# Minibinder mutations at the surface of KdsC

The target is 3-deoxy-D-manno-octulosonate 8-phosphate phosphatase KdsC, from Gammaproteobacteria.

Target sequence: MAMQLPPIDVQNLRLMAFDVDGVMTDGRLLFGPNGEELKVFNTLDGHGLKKLAASGVTLAIITGRNSPMVAKRAADLGIKHVIQGREDKGVALEALADSLNMRASETGYAGDDEPDVSALLWAQLSFAPNNAHDCAKNAANHITVRRGGEGAVREICDAILALRSPA

Starting minibinder: MSDEMLRRKTEALLEKFYEALAAGKITGEQRAYVERKVAEIEKLVREGDLAEAFNRVKSLAYMPGLAEYINQ

In silico complex, binder last:
Amino acid sequence: MAMQLPPIDVQNLRLMAFDVDGVMTDGRLLFGPNGEELKVFNTLDGHGLKKLAASGVTLAIITGRNSPMVAKRAADLGIKHVIQGREDKGVALEALADSLNMRASETGYAGDDEPDVSALLWAQLSFAPNNAHDCAKNAANHITVRRGGEGAVREICDAILALRSPA
Amino acid sequence: MSDEMLRRKTEALLEKFYEALAAGKITGEQRAYVERKVAEIEKLVREGDLAEAFNRVKSLAYMPGLAEYINQ
């Protein structure tokens, strides 16, 4: 069943920010002797993100971890706004939006866990992947059919693009 | 949600912030932050920008360290 997004919220969307772990990934961490060594991203998501950016939406990443893999993935996708090491997702999202002269009513957010709740509530258009914690699902306006790391981000991008592009 | 409902819910949450501030439950740098954000939200309400005001106040109410005072 496709998400039913409010057309006005999609039309007003200028900024779409994403958590990484549990949203762009399935939430598992691949640990070795030096800590987290790999992340598994999904190519469906990457394609969707490029299309969403091409439509004029500013993309951002806000993550509680500090990972060179996230920086590399963002660079490969052309995502210029990467905020790492921040557990206070709502504060970070609001500060980013303010710096871009963008409002909560023009902002979207996708998150999966307790640190994301204030950002999910702040953003007008908010999403939780199907495998998100209940606290994020309860805070988000929309829940994806697909799981984090398994196309949830692509699903979000496709749903937004369906309403931004005249048929 | 109607403008009437958005205003009512926003003002109810703002009142909880004022009560917490008056009771001295929010201190230090967090107090200054909350005071600034509440003032911004009140300005939005006065200007009739009720959806924006509501989004901001509900997010503020769920921030770590504030939820226990506001959402009880």

All structures and binding outcomes here come from computation, and none has been measured.

## Along helices 2 and 3

What does F54W, in the binder's helix 3, do to the starting design? Predicted binding is stronger, and this variant becomes the baseline, the design on which further mutations are made. Neither ring keeps a steady contact with the target. The larger one may help the binder's own packing, but the interface offers no explanation.

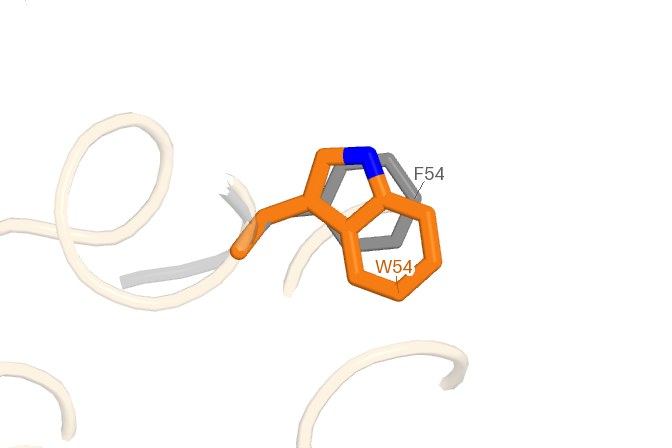
F54W, with the old side chain gray and the new one orange; target residues, blue in close-ups, are too distant to be drawn here. In every panel, a dashed line is a polar contact in that particular model; the text goes by what most predictions agree on, which may be fewer bonds.

How does the charge reversal R36E in helix 2 fare? It ranks worse and is dropped. Position 36 has no lasting contact with the target with either charge, so direct contacts do not account for the loss.

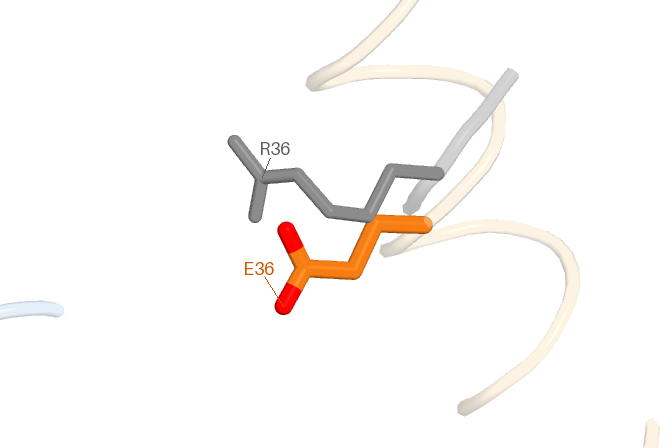
R36E, with no target residue near enough to draw.

What follows from M63E in helix 3? Predicted binding is much weaker, so the baseline keeps M63. Like the methionine, the glutamate rests against the target's V91, but it also brings a negative charge near the target's E94. Repulsion is a plausible cost in this particular arrangement.

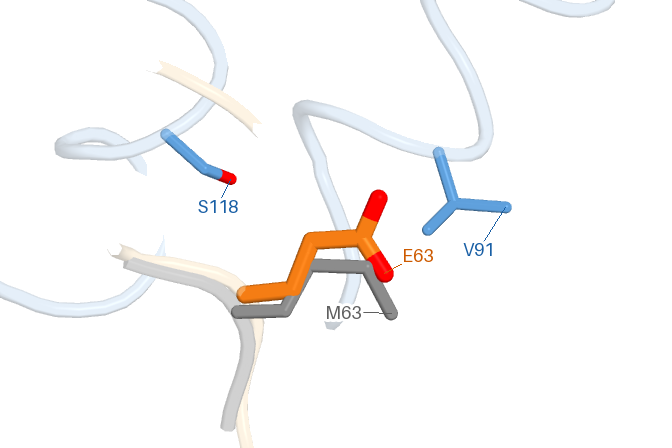
M63E beside the target's V91 and S118.

How does helix 3 respond to S59P? The mutation is predicted to be very damaging and is discarded. The binder's S59 hydrogen-bonds to the backbone of the target's S118 and lies against its W122, whereas the variant cannot be placed reliably. Proline lacks the hydroxyl and probably also distorts the helix.

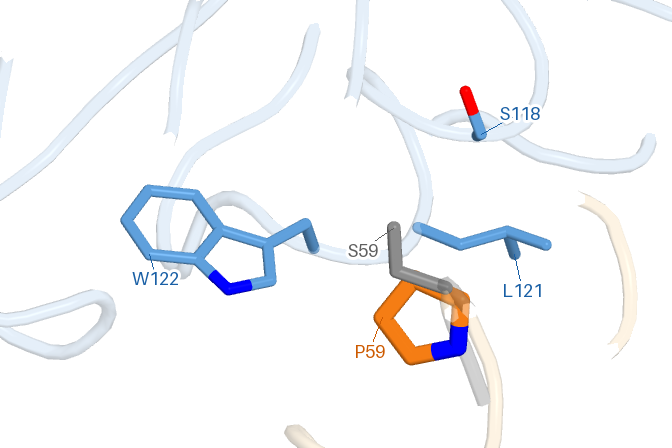
S59P with the target's S118, L121 and W122.

What comes of lengthening a helix 3 side chain with A51Q? The variant ranks better and becomes the baseline. Alanine makes no steady contact, while glutamine reaches the target's Q124 and packs against it. This added contact likely explains the gain.

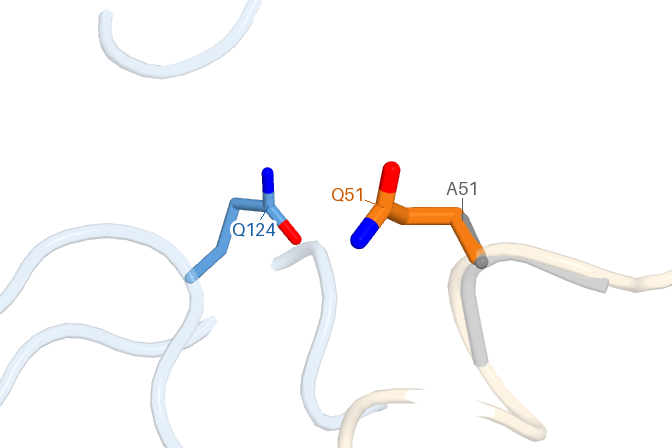
A51Q next to the target's Q124.

## Helix 2 and the target's E94

What is the effect of K37H in helix 2? It ranks far worse, and K37 stays. The lysine forms a salt bridge with the target's E94, where histidine makes only a hydrogen bond. The binder also shifts, and its R56 loses its own salt bridge to E94. A shorter, mostly neutral side chain appears to be a poor substitute opposite this acid.

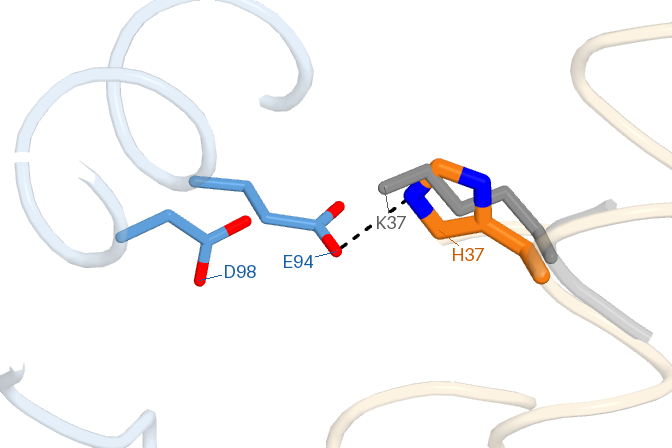
K37H with the target's E94 and D98.

And E40K, one turn along the same helix? It is predicted to be tolerated, ranking about the same, and is not adopted. The binder's E40 sits near the like-charged E94 of the target. Lysine removes that pairing but finds no steady partner, while the binder's R56 gains packing against the target's W122. The apparent repulsion seems to cost little.

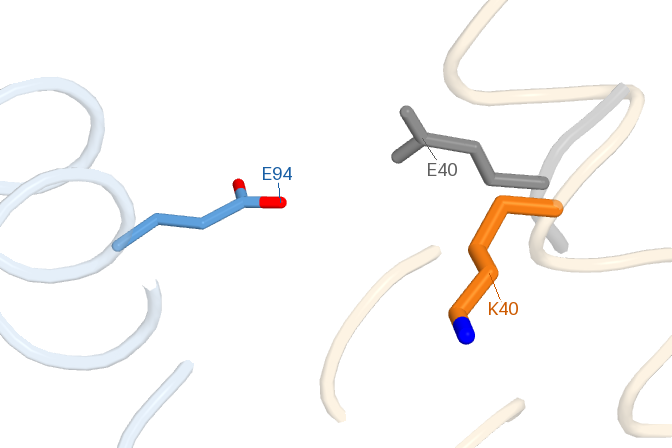
E40K and the target's E94.

## Helix 1 and the contact face of helix 3

What happens when M5E in helix 1 is combined with P64Q in helix 3? Predicted binding is stronger, and both mutations join the baseline. Neither position contacts the target steadily, before or after, but the binder's M63 now packs against the target's S118, and its I70 against the target's L121. Removing a proline may let helix 3 settle closer, though neither mutation can be credited alone.

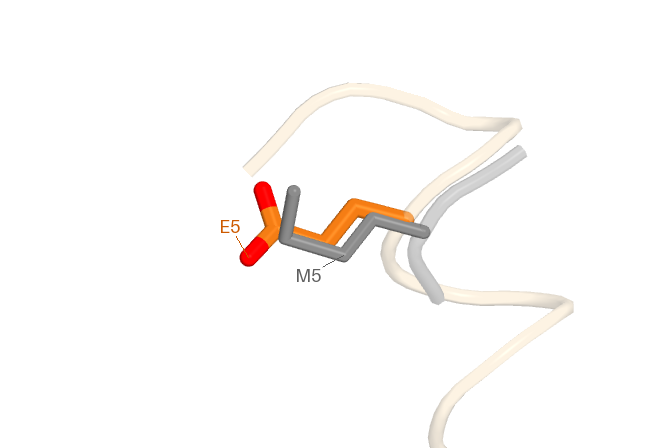
M5E, with no target residue within drawing range.

How does reversing a helix 3 charge with E52K turn out? The variant ranks far worse and is set aside. The binder's E52 forms a salt bridge with the target's R103, packs against R103 and A104, and hydrogen-bonds to the backbone of A104 and S105 and to the S105 side chain. With lysine, no dependable binding arrangement emerges. This target loop seems to need a negatively charged hydrogen-bond acceptor, a role lysine cannot fill.

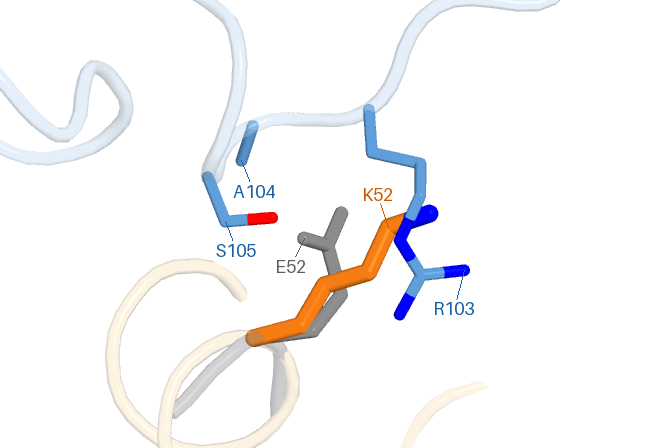
E52K laid onto the earlier design's pose, with the target's R103, A104 and S105.

What about R56L, which puts a hydrophobic side chain in helix 3? Predicted binding is weaker, so R56 remains. In this baseline the arginine only grazes the target's E94, D98 and W122. Leucine packs against W122, and the binder's N55 gains packing and a backbone hydrogen bond there too, but the binder's S59 loses contact with the target's L121. That loss, or the missing positive charge near two acids, may outweigh the gains.

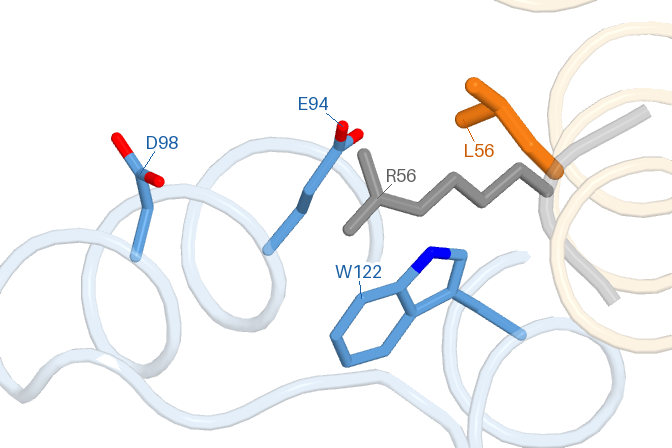
R56L among the target's E94, D98 and W122.

Where does the neighbouring mutation N55R lead? It is predicted to be highly damaging and is not kept. The binder's N55 hydrogen-bonds to the target's Q124, and with arginine the binder's placement becomes uncertain. The long, charged side chain may not fit where the compact amide does.

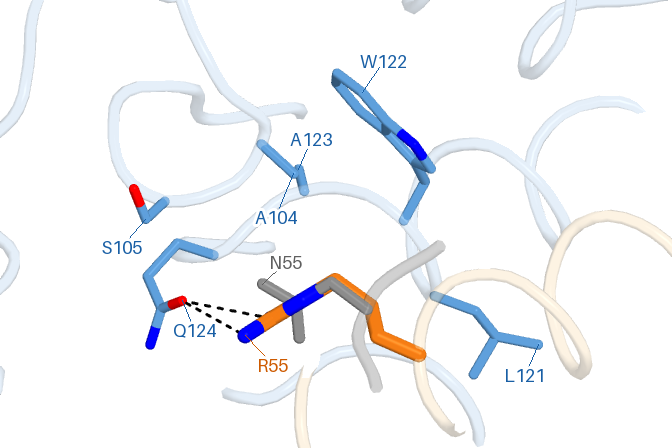
N55R with the target's A104, S105, L121, W122, A123 and Q124.

How does Y62M, farther along helix 3, compare with the baseline? It ranks worse, and Y62 is retained. Tyrosine covers the target's V117, S118 and L121, while methionine reaches only V117 and L121. The binder's M63 also loses its contact with S118, and its I70 with L121. A broad, rigid ring probably supports this patch better than a flexible chain.

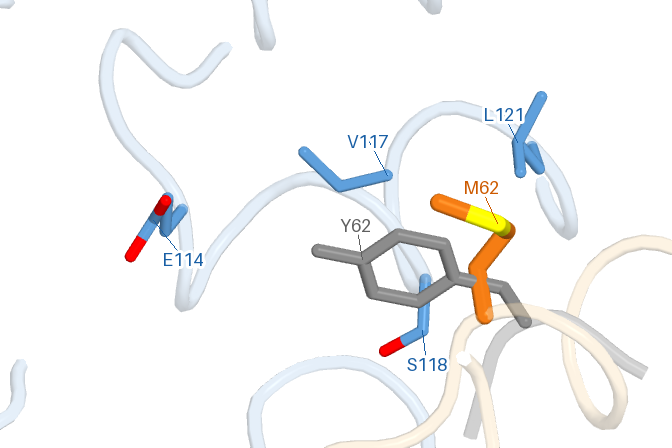
Y62M against the target's E114, V117, S118 and L121.

What does M63E do in helix 3 of the present baseline? This time predicted binding is stronger, and the mutation is carried forward. Methionine packs against the target's V91 and S118. Glutamate keeps the S118 contact and hydrogen-bonds to the V91 backbone, without the close approach to the target's E94 seen earlier. The gain comes even though the binder's I70 leaves the target's L121 and its R56 nears the like-charged R103 of the target.

The same mutation ranked far worse before A51Q, M5E and P64Q were present. Some part of that new background presumably lets the glutamate sit differently.

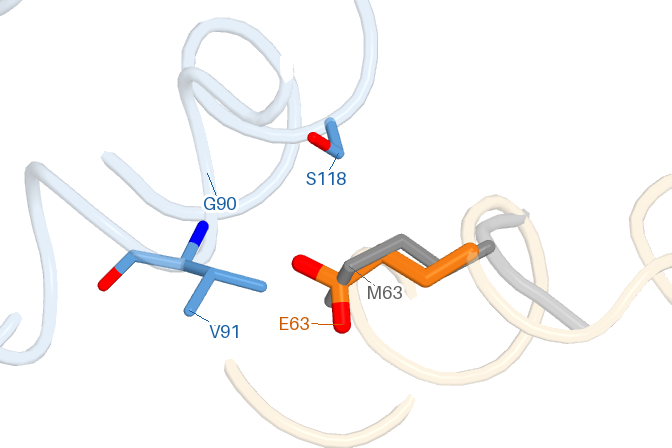
M63E with the target's G90, V91 and S118.

What results from removing a helix 3 side chain with N55G? Predicted binding is far weaker, and the baseline stands. The hydrogen bond to the target's Q124 disappears, and glycine merely brushes its L121 and W122. The binder's E52 also loses its hydrogen bonds to the target's S105, although the binder's R56 trades proximity to the target's R103 for a salt bridge with E94. Together with N55R, this suggests that the site needs a polar side chain of modest size. Glycine may also loosen the helix.

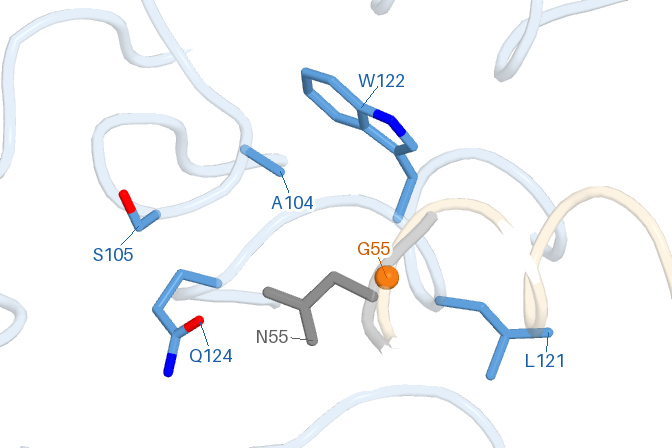
N55G with the target's A104, S105, L121, W122 and Q124.

How does an aromatic ring fare in helix 3 with E52Y? The variant ranks far worse and is rejected. Glutamate supplies the salt bridge and hydrogen bonds to the target's R103–S105 loop, and the tyrosine variant has no convincing placement. As with lysine, the likely cause is the missing carboxylate.

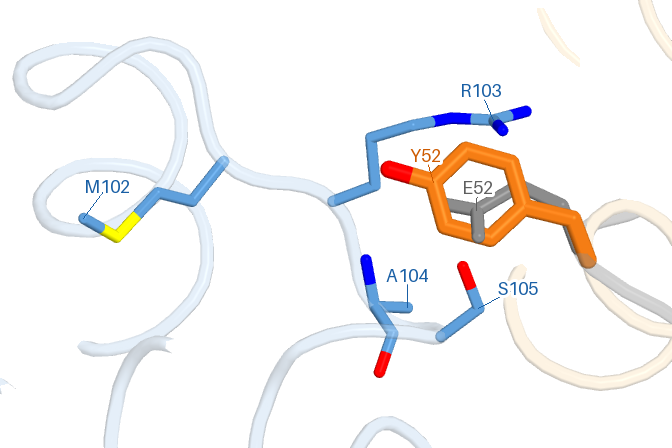
E52Y laid onto the earlier design's pose, with the target's M102, R103, A104 and S105.

What if E52Y is paired with R56D, one turn away? The pair is predicted to be severely damaging, and neither mutation is kept. Aspartate could in principle turn the like-charge pairing between the binder's R56 and the target's R103 into an attraction, yet the complex cannot be modelled with confidence. An acid at 56 apparently does not replace E52, and its own effect is not isolated.

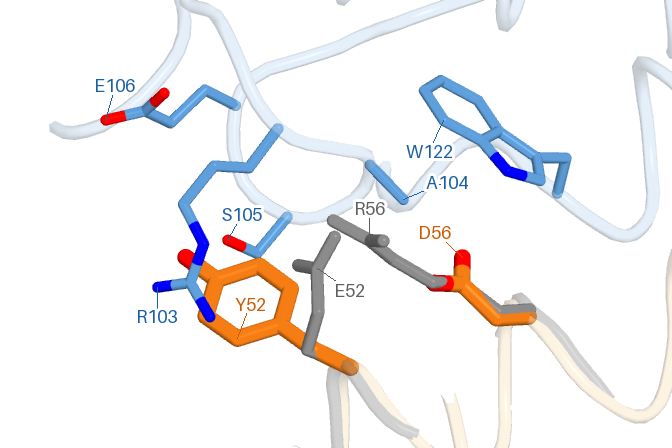
E52Y and R56D laid onto the earlier design's pose, with the target's R103, A104, S105, E106 and W122.

What does E63Y bring to helix 3? Predicted binding is much weaker, so E63 stays. In place of the glutamate's contacts with the target's V91 and S118, tyrosine lies against the target's P6, N141 and H142 and hydrogen-bonds to H142. These different partners suggest that the binder has moved, perhaps because the ring fits poorly at the original site.

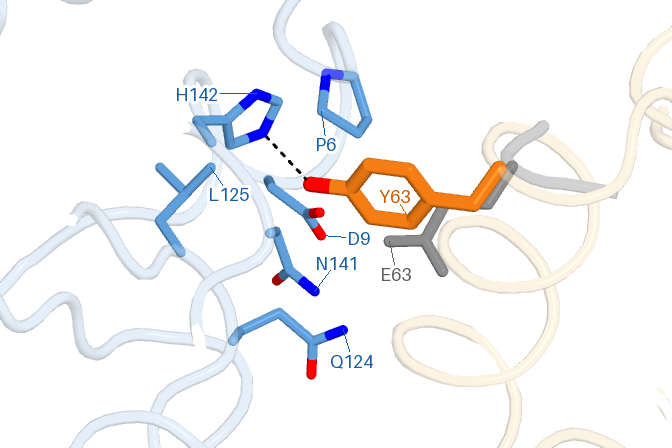
E63Y, with the old binder laid onto the new pose beside the target's P6, D9, Q124, L125, N141 and H142.

## The whole interface

The best design carries M5E, A51Q, F54W, M63E and P64Q. It ranks far better than the start, and its interface is predicted with confidence.

Final minibinder: MSDEELRRKTEALLEKFYEALAAGKITGEQRAYVERKVAEIEKLVREGDLQEAWNRVKSLAYEQGLAEYINQ

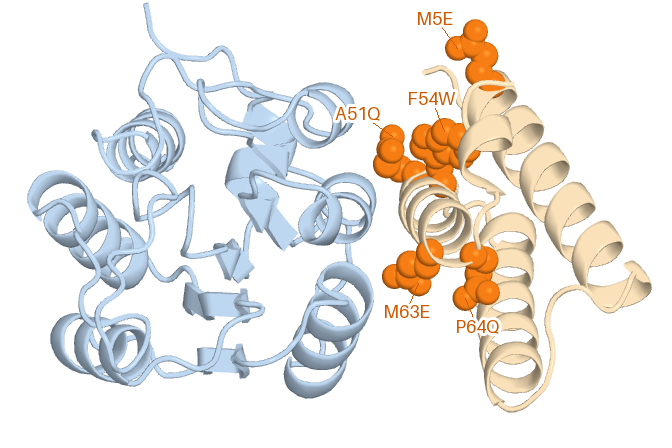
The final complex, with the target pale blue, the binder pale orange and the side chains that differ from the start as orange spheres.

The predictions favor a binder whose helix 3 carries most of the interface. They favor glutamate at binder position 52 for the target's R103–S105 loop, a compact amide at 55 and glutamine at 51 for the target's Q124, serine at 59 for its S118 backbone and W122, and an aromatic ring at 62 over its V117, S118 and L121. From helix 2, lysine at 37 pairs with the target's E94. The binder's D49 and K58 also contact the target's R103 and L121, respectively, but their importance is untested.

At binder position 63, glutamate is favored only in the background where it reaches the target's V91 backbone and stays clear of E94. Arginine is preferred to leucine at 56, while 40 accepts either charge. Away from direct contact, the predictions favor the binder's W54, R36, and E5 together with Q64.

The changes to avoid, by these predictions, are lysine or tyrosine at 52, arginine or glycine at 55, proline at 59, histidine at 37 and tyrosine at 63, with smaller penalties for glutamate at 36, leucine at 56 and methionine at 62.